The target is methylated-DNA--protein-cysteine methyltransferase from Corynebacterium, possibly a single domain of it. Enzymes of this family repair DNA by transferring an alkyl group from a damaged base to one of their own cysteines.

Target sequence: MLRTIDTPIGPLLLTADADGLSRVDFVAVQLGRRETSKVRGEVRNDRDGASTGRRDTKKVRNEVSGGVHGGIDKRGADILDAAQEQLAEYFAGRRREFDLPLNPAPTTKFRAQIHAQLDTIGYGEISSYGELAAAVGRPAATRAVGTACGANPLPIIRPCHRVLRSDGSLGGYAGGLDIKRFLLALEEN

The site combines helices and loops, and the binder is a nanobody (VHH) of 123 residues with three binding loops, CDR1 to CDR3.

Starting nanobody sequence: EVQLVESGGGLVQPGRSLTLSCAASGFTVSNSSTGWYRQAPGKQRELVAAIANKFTKEADSVKGRFTISRDNAKNSIYLQMNSLRPEDTALYYCAKFKGGWVLALALGNYAYWGQGTQVTVSS

Modelled complex:
Amino acid sequence: MLRTIDTPIGPLLLTADADGLSRVDFVAVQLGRRETSKVRGEVRNDRDGASTGRRDTKKVRNEVSGGVHGGIDKRGADILDAAQEQLAEYFAGRRREFDLPLNPAPTTKFRAQIHAQLDTIGYGEISSYGELAAAVGRPAATRAVGTACGANPLPIIRPCHRVLRSDGSLGGYAGGLDIKRFLLALEEN
Amino acid sequence: EVQLVESGGGLVQPGRSLTLSCAASGFTVSNSSTGWYRQAPGKQRELVAAIANKFTKEADSVKGRFTISRDNAKNSIYLQMNSLRPEDTALYYCAKFKGGWVLALALGNYAYWGQGTQVTVSS
């Protein structure tokens, strides 16, 4: 189940199933209001040709009722509701920890270990790629840690934005460095 | 500091019930992902049940028999264990996850743990 939410860093695409939130993706464009309008109010068409300019009122009538997606996973929708609410609280500066079931896709043992280590970096705190490498018992694997951080399916929730190079420079970020800077500045309360 | 204190373990006969309690301090259970894990002798620690927000998950081996819950007023987490079996014998741990939680068993050092309470199911 998918949902796009609007945030101060642009739209985020959330993916969840009955077992948890599985992905957070950065959608790096301005708001995609057109799709929302089409789903909700469009049905548009001008078959009457006369001057009315008024489109059919086919609102998002009931077309999204159970008949559209019978058998929809309600638990996944409820998880997306919780994720959306918690992300809104986070961006408003009212939330520092997430309380969500997570179900990321399987990955290598090394990447899973690095992703779990991200959870140990507290709000407003910083770690380095080298420190993460040492924490999983592979102190020489700093570049591989960077690649694992870039493969984090749950950015923000699992805080790969809190990982910097040892000289304090940003390194990379899946959402781009402007977003990384924004998140770090938000957490500097 | 985060502290978790389990209680309610003991020796019980197969088919009986037991309720485990976990008193939490240093954090608010209503805003945190928490769970119960167990470790039998010679085995790896495994997830039993977890709760995050209003969502719960139980391991397949205990589904339908065990129920996790939270009591926000007492800042406590519970595990109701029904229809106990000898294979449920283990040391049961309460855990608070440091962020969101994942069902994988390899997260031991990514949570705060209690000392555990022993459950022994035997005739």

Residues are numbered sequentially along each chain, not by an antibody scheme. The site includes the target's loop from Glu97 to Pro104 and the helical surfaces around its Asp78 and Ala116. All structures and binding effects here are computed rather than measured, and may be mistaken. Each trial makes an edit to the template, meaning the best design so far, and is compared with it.

## Trial 1: F55L

Problem: Judge the F55L variant in CDR2: does predicted binding to the target drop?

Solution: Yes, it drops. In the template, Phe55 rests against target Arg75, Asp78, Ile79 and Pro101, whereas the leucine variant cannot be placed reliably. Leucine is also hydrophobic, but probably cannot cover this patch as a broad, flat ring does. Phe55 stays.

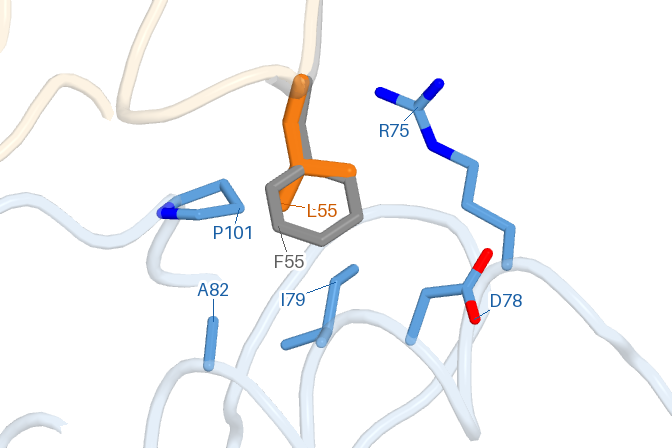
F55L is overlaid on the template's pose near target Arg75, Asp78, Ile79 and Pro101, with the old side chain gray, the new one orange and target residues blue. Here and below, any dashes link polar atoms that lie close in one sampled model; only those that persist from model to model count as bonds in the text.

## Trial 2: N53V

Problem: Is N53V, in CDR2, harmful or helpful to the modelled complex?

Solution: Harmful. Binder Asn53 makes a backbone hydrogen bond to target Asp99, and with valine no dependable binding arrangement emerges. Valine branches close to the main chain and may disfavor the loop shape that this bond needs. The template keeps Asn53.

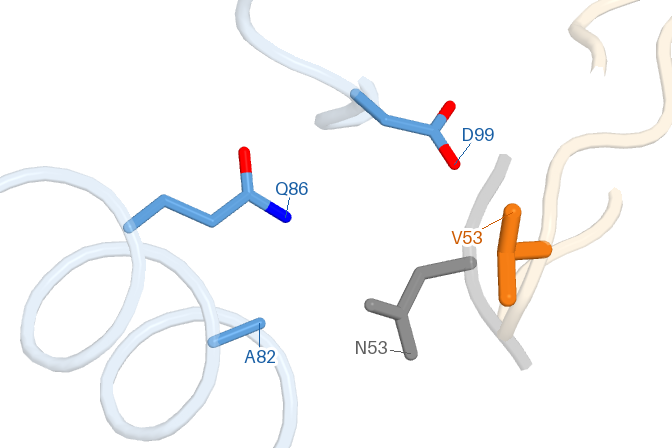
N53V is shown with target Ala82, Gln86 and Asp99.

## Trial 3: Y110L

Problem: What would you expect Y110L, in CDR3, to do to the strength of binding, if anything?

Solution: It is predicted to strengthen it greatly. Binder Tyr110 lies against target Ala116, Gln117 and Thr120 and hydrogen-bonds to Gln117; leucine keeps only the packing with Ala116 and Gln117. Elsewhere, binder Ser32 gains a hydrogen bond to target Glu97 and binder Lys98 meets target Asp119, while binder Lys57 loses its salt bridge to target Asp19. The smaller side chain may let the nanobody settle more favorably overall. Y110L enters the template.

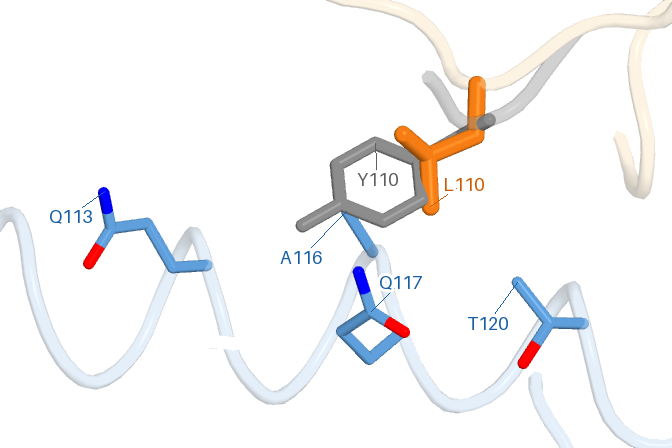
Y110L is shown with target Ala116, Gln117 and Thr120.

## Trial 4: V102A

Problem: Judge the V102A variant in CDR3: does computed binding drop?

Solution: Yes, sharply. Binder Val102 nestles against target Leu102 and Pro104, but the alanine variant has no trustworthy placement. A lone methyl group is probably too small to cover this hydrophobic spot. Val102 is retained.

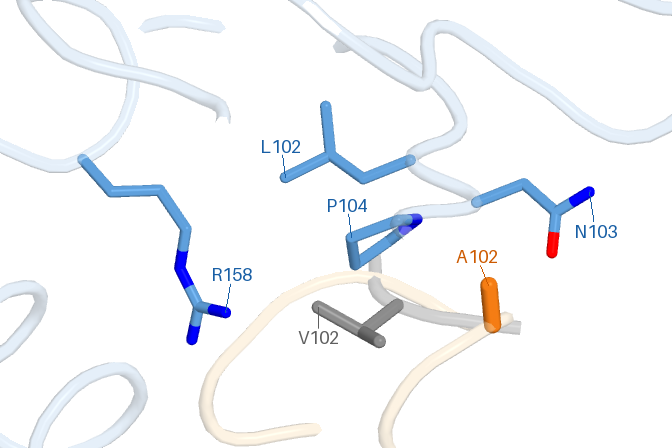
V102A is shown with target Leu102, Pro104 and Arg158.

## Trial 5: S33R

Problem: Is S33R, in CDR1, harmful or helpful to the predicted complex?

Solution: Very harmful. Binder Ser33 holds target Asp99 through backbone and side-chain hydrogen bonds, and with arginine the nanobody's position becomes uncertain. A positive charge near an aspartate looks attractive, but the long side chain probably lacks room where serine fits. Ser33 stays.

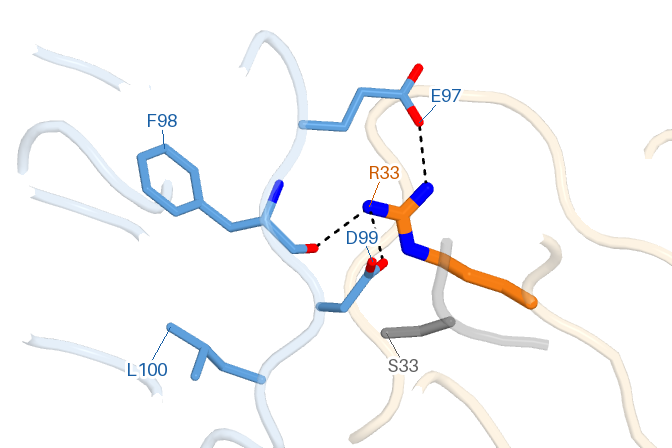
S33R is shown with target Glu97, Phe98, Asp99 and Leu100.

## Trial 6: V102L

Problem: What effect on binding strength, if any, would you expect from V102L in CDR3?

Solution: A large predicted weakening. Binder Val102 contacts target Leu102 and Pro104, and the variant yields no convincing complex. Since the edit preserves hydrophobicity, shape is the likely problem: leucine is longer and branches farther from the backbone. The template is unchanged.

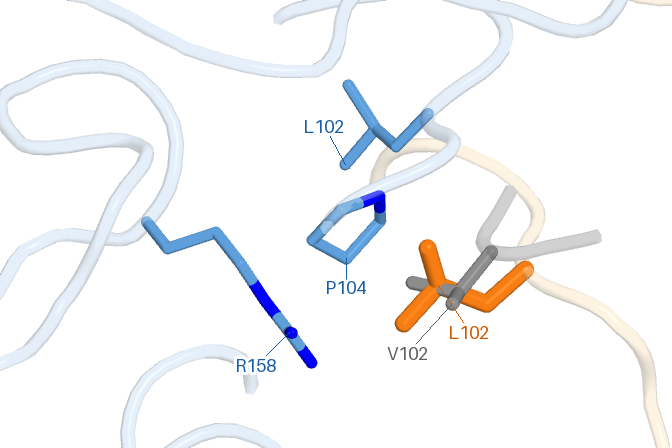
V102L is shown with target Leu102, Pro104 and Arg158.

## Trial 7: S32G

Problem: Judge the S32G variant in CDR1: does modelled binding drop?

Solution: Yes, it falls. Binder Ser32 hydrogen-bonds to target Glu97, while glycine only grazes target Asp99. Losing a hydroxyl suited to the acidic partner probably explains the decline, and extra backbone flexibility may contribute. Ser32 is kept.

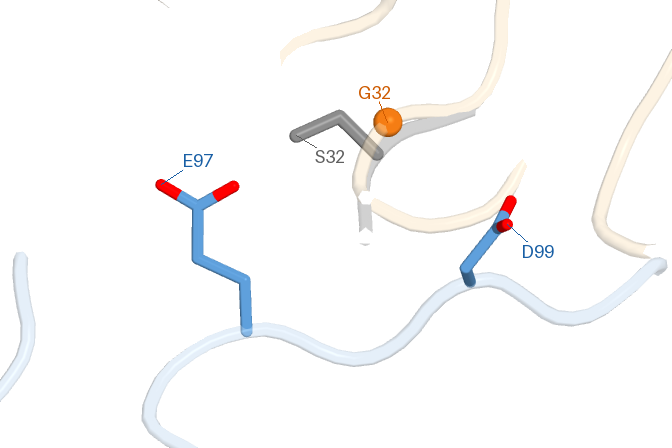
S32G is shown with target Glu97 and Asp99.

## Trial 8: A52L

Problem: Is A52L, in CDR2, harmful or helpful to the computed complex?

Solution: Severely harmful. Binder Ala52 sits against target Leu100 and Pro101, and the leucine variant finds no well-defined position. Alanine's methyl group seems to fill the available space, so a larger group would push the partners apart. Ala52 remains.

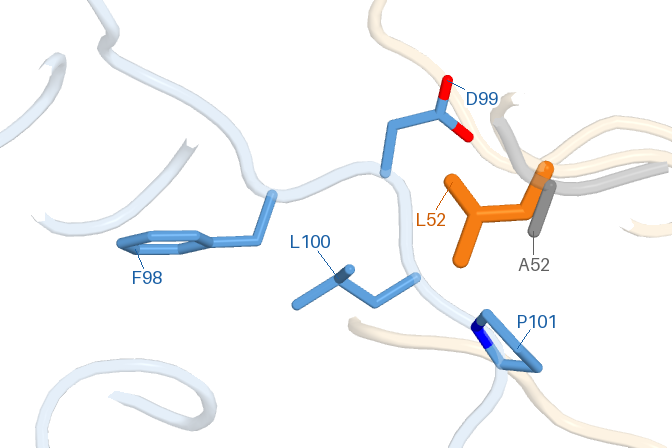
A52L is overlaid on the template's pose near target Asp99, Leu100 and Pro101.

## Trial 9: F55V

Problem: What would you expect F55V, in CDR2, to do to binding, if anything?

Solution: It is predicted to weaken it greatly. Binder Phe55 now covers target Asp78, Ile79 and Pro101; with valine, the complex is too uncertain to assign contacts. Together with F55L, this suggests that smaller aliphatic groups lack the reach or flat surface this patch needs. The template keeps its ring.

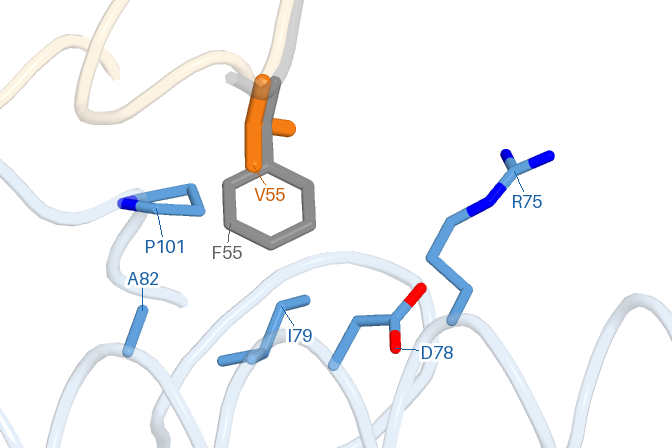
F55V is overlaid on the template's pose near target Asp78, Ile79 and Pro101.

## Trial 10: K98T

Problem: Judge the K98T variant in CDR3: does predicted binding drop?

Solution: Yes, it drops. Binder Lys98 lies along target Asp119 and Thr120, whereas threonine hardly reaches Asp119. The long lysine chain probably supplies useful packing, and its charge may suit the aspartate even without a salt bridge. Lys98 stays.

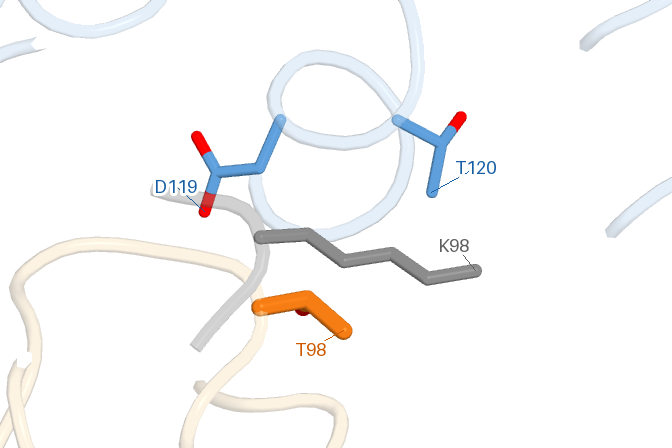
K98T is shown with target Asp119 and Thr120.

## Trial 11: S32E

Problem: Is S32E, in CDR1, harmful or helpful to the modelled complex?

Solution: Strongly harmful. Binder Ser32 hydrogen-bonds to target Glu97, and the glutamate variant cannot be positioned with any assurance. The edit brings a larger, negative side chain toward target Glu97 and Asp99, so repulsion is a plausible cause, perhaps with crowding. Ser32 is retained.

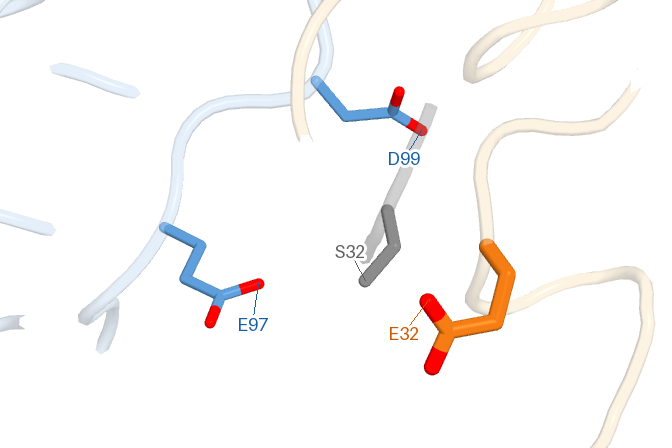
S32E is shown with target Glu97 and Asp99.

## Trial 12: V102Y

Problem: How would you expect V102Y, in CDR3, to change binding strength, if at all?

Solution: Expect much weaker binding. Tyrosine touches target Leu102 and Pro104 just as valine does, but binder Leu110 loses its contact with target Gln117. The bulky ring may displace CDR3, though the contacts alone do not explain so large a decline. Val102 stays.

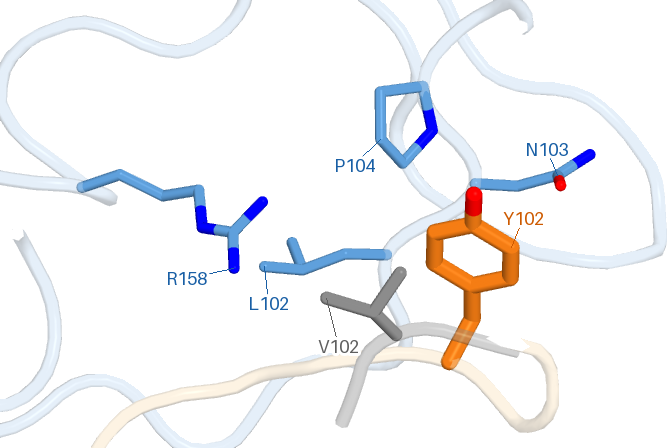
V102Y is shown with target Leu102, Pro104 and Arg158.

## Trial 13: L103T

Problem: Judge the L103T variant in CDR3: does computed binding drop?

Solution: No, it climbs. Binder Leu103 leans on target Asp19 and shares a backbone-to-backbone hydrogen bond with target Leu102. Threonine gives up that packing but keeps the bond, and adds hydrogen bonds to the target's Leu102 backbone and Asn103. A small hydroxyl-bearing side chain appears to suit this polar edge better than a hydrocarbon. L103T joins the template.

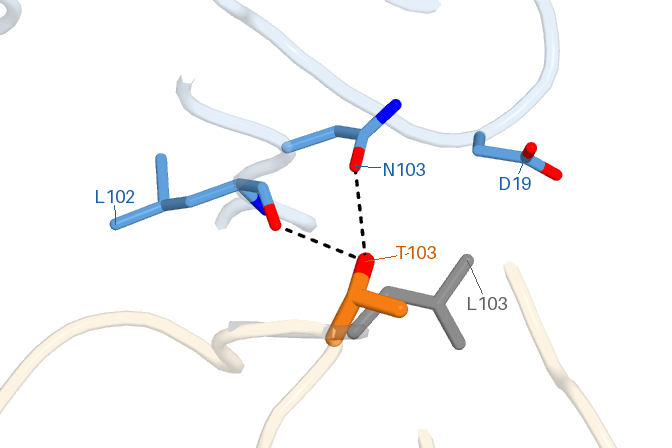
L103T is shown with target Asp19, Leu102 and Asn103.

## Trial 14: K54P

Problem: Is K54P, in CDR2, harmful or helpful to the predicted complex?

Solution: Very harmful. Binder Lys54 rests against target Asp78 and forms a salt bridge with it, while the proline variant has no reliable bound arrangement. Proline removes the charge and restricts the backbone, and either could be responsible. Lys54 is kept.

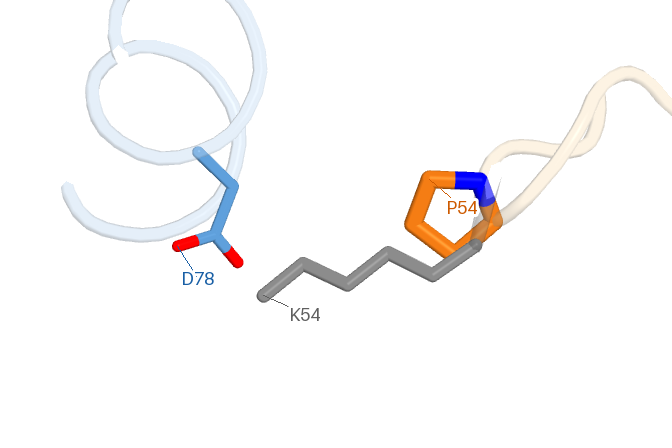
K54P is shown with target Asp78.

## Trial 15: A104Q

Problem: What would you expect A104Q, in CDR3, to do to the strength of binding, if anything?

Solution: It is predicted to strengthen it greatly. Binder Ala104 has no consistent contact with the target, whereas glutamine reaches target Asp19. In addition, binder Val102 regains contact with target Pro104, and binder Gly108 gains a backbone hydrogen bond to target Arg158. The longer polar side chain may bridge a gap and help seat the rest of CDR3. A104Q is carried forward.

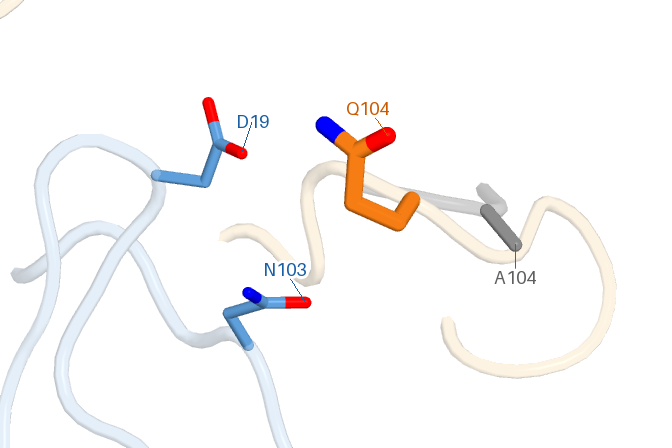
A104Q is shown near target Asp19 and Asn103, with the previous binder overlaid on the new pose.

## Trial 16: G99P

Problem: Judge the G99P variant in CDR3: does modelled binding drop?

Solution: Yes, steeply. Binder Gly99 only brushes target Phe98 and Asp119, while proline presses against Asp119. Binder Gln104 trades its contact with target Asp19 for hydrogen bonds to the target's Asn103 and Pro104 backbone. Binder Lys98 also loses target Asp119, and binder Gly108 loses its bond to target Arg158. Rigid proline probably reshapes the loop at a cost the new contacts cannot repay. Gly99 remains.

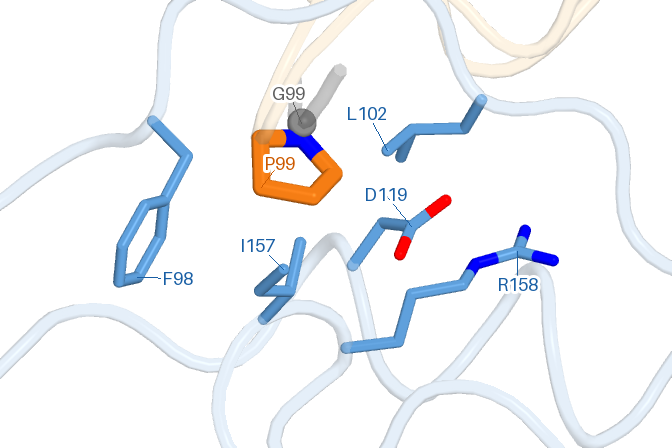
G99P is shown with target Phe98, Asp119 and Arg158.

## Trial 17: S33Y

Problem: Is S33Y, in CDR1, harmful or helpful to the computed complex?

Solution: Highly harmful. Binder Ser33 now hydrogen-bonds to the target's Leu100 backbone as well as to Asp99, and the tyrosine variant has no clear placement. Tyrosine also carries a hydroxyl, but at the far end of a large ring. As with arginine, lack of space is the likely cause. Ser33 stays.

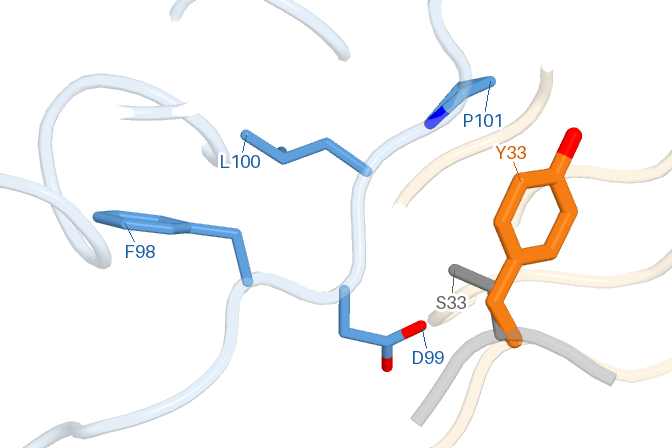
S33Y is shown with target Phe98, Asp99, Leu100 and Pro101.

## Trial 18: K98P

Problem: What effect on binding strength, if any, would you expect from K98P in CDR3?

Solution: A predicted weakening. Binder Lys98 contacts target Asp119, and proline touches both Asp119 and Thr120. As with G99P, however, binder Gln104 leaves target Asp19 to bond with the target's Asn103 and Pro104 backbone, and binder Gly108 loses its bond to target Arg158. A changed loop shape may outweigh the added local packing. The template keeps Lys98.

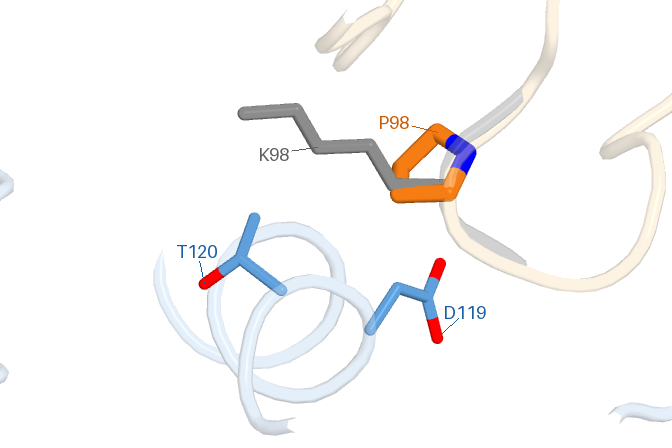
K98P is shown with target Asp119 and Thr120.

## The resulting design

The best design overall is the template from trial 15, carrying Y110L, L103T and A104Q, all in CDR3. It ranks far above the start in predicted binding, and its interface is modelled with confidence.

Final nanobody sequence: EVQLVESGGGLVQPGRSLTLSCAASGFTVSNSSTGWYRQAPGKQRELVAAIANKFTKEADSVKGRFTISRDNAKNSIYLQMNSLRPEDTALYYCAKFKGGWVTQLALGNLAYWGQGTQVTVSS

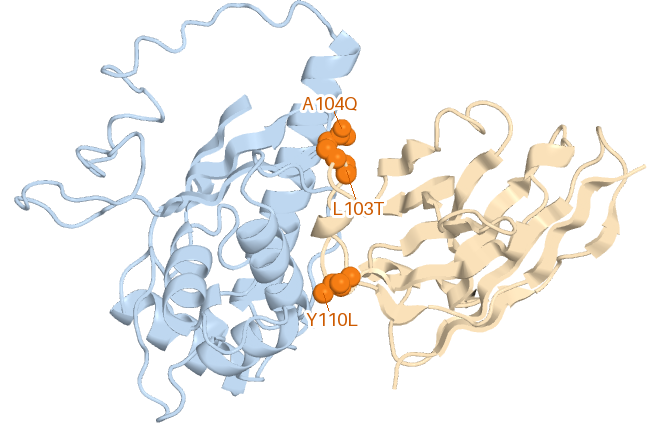
The whole final complex is shown with the target pale blue, the binder pale orange and the side chains from L103T, A104Q and Y110L as orange spheres.

## What this target wants from a binder

The predictions favor a binder that follows the target's loop from Glu97 to Pro104 closely. At the acidic end, binder Ser32, Ser33 and Asn53 supply hydrogen bonds. Binder Lys96 and framework Arg70 form salt bridges with target Glu97 and Asp99, respectively, and binder Trp101 pairs its backbone with target Leu100 and Leu102, though no trial tests these three positions.

The nonpolar contacts appear to depend on size and shape. On the binder, the predictions favor a tiny alanine at 52, an aromatic ring at 55, a compact valine at 102 and leucine over tyrosine at 110. Around these, they favor long, positive lysines at 54 and 98 beside target aspartates, a hydrogen-bonding threonine at 103, and a glutamine at 104 long enough to reach target Asp19.

The binder changes that the predictions disfavor are added bulk at 33 or 52, glycine or a negative charge at 32, valine at 53, smaller aliphatic groups at 55, threonine at 98, a smaller or larger side chain at 102, and proline at 54, 98 or 99. A new contact is best judged together with what the rest of the loop gains or loses.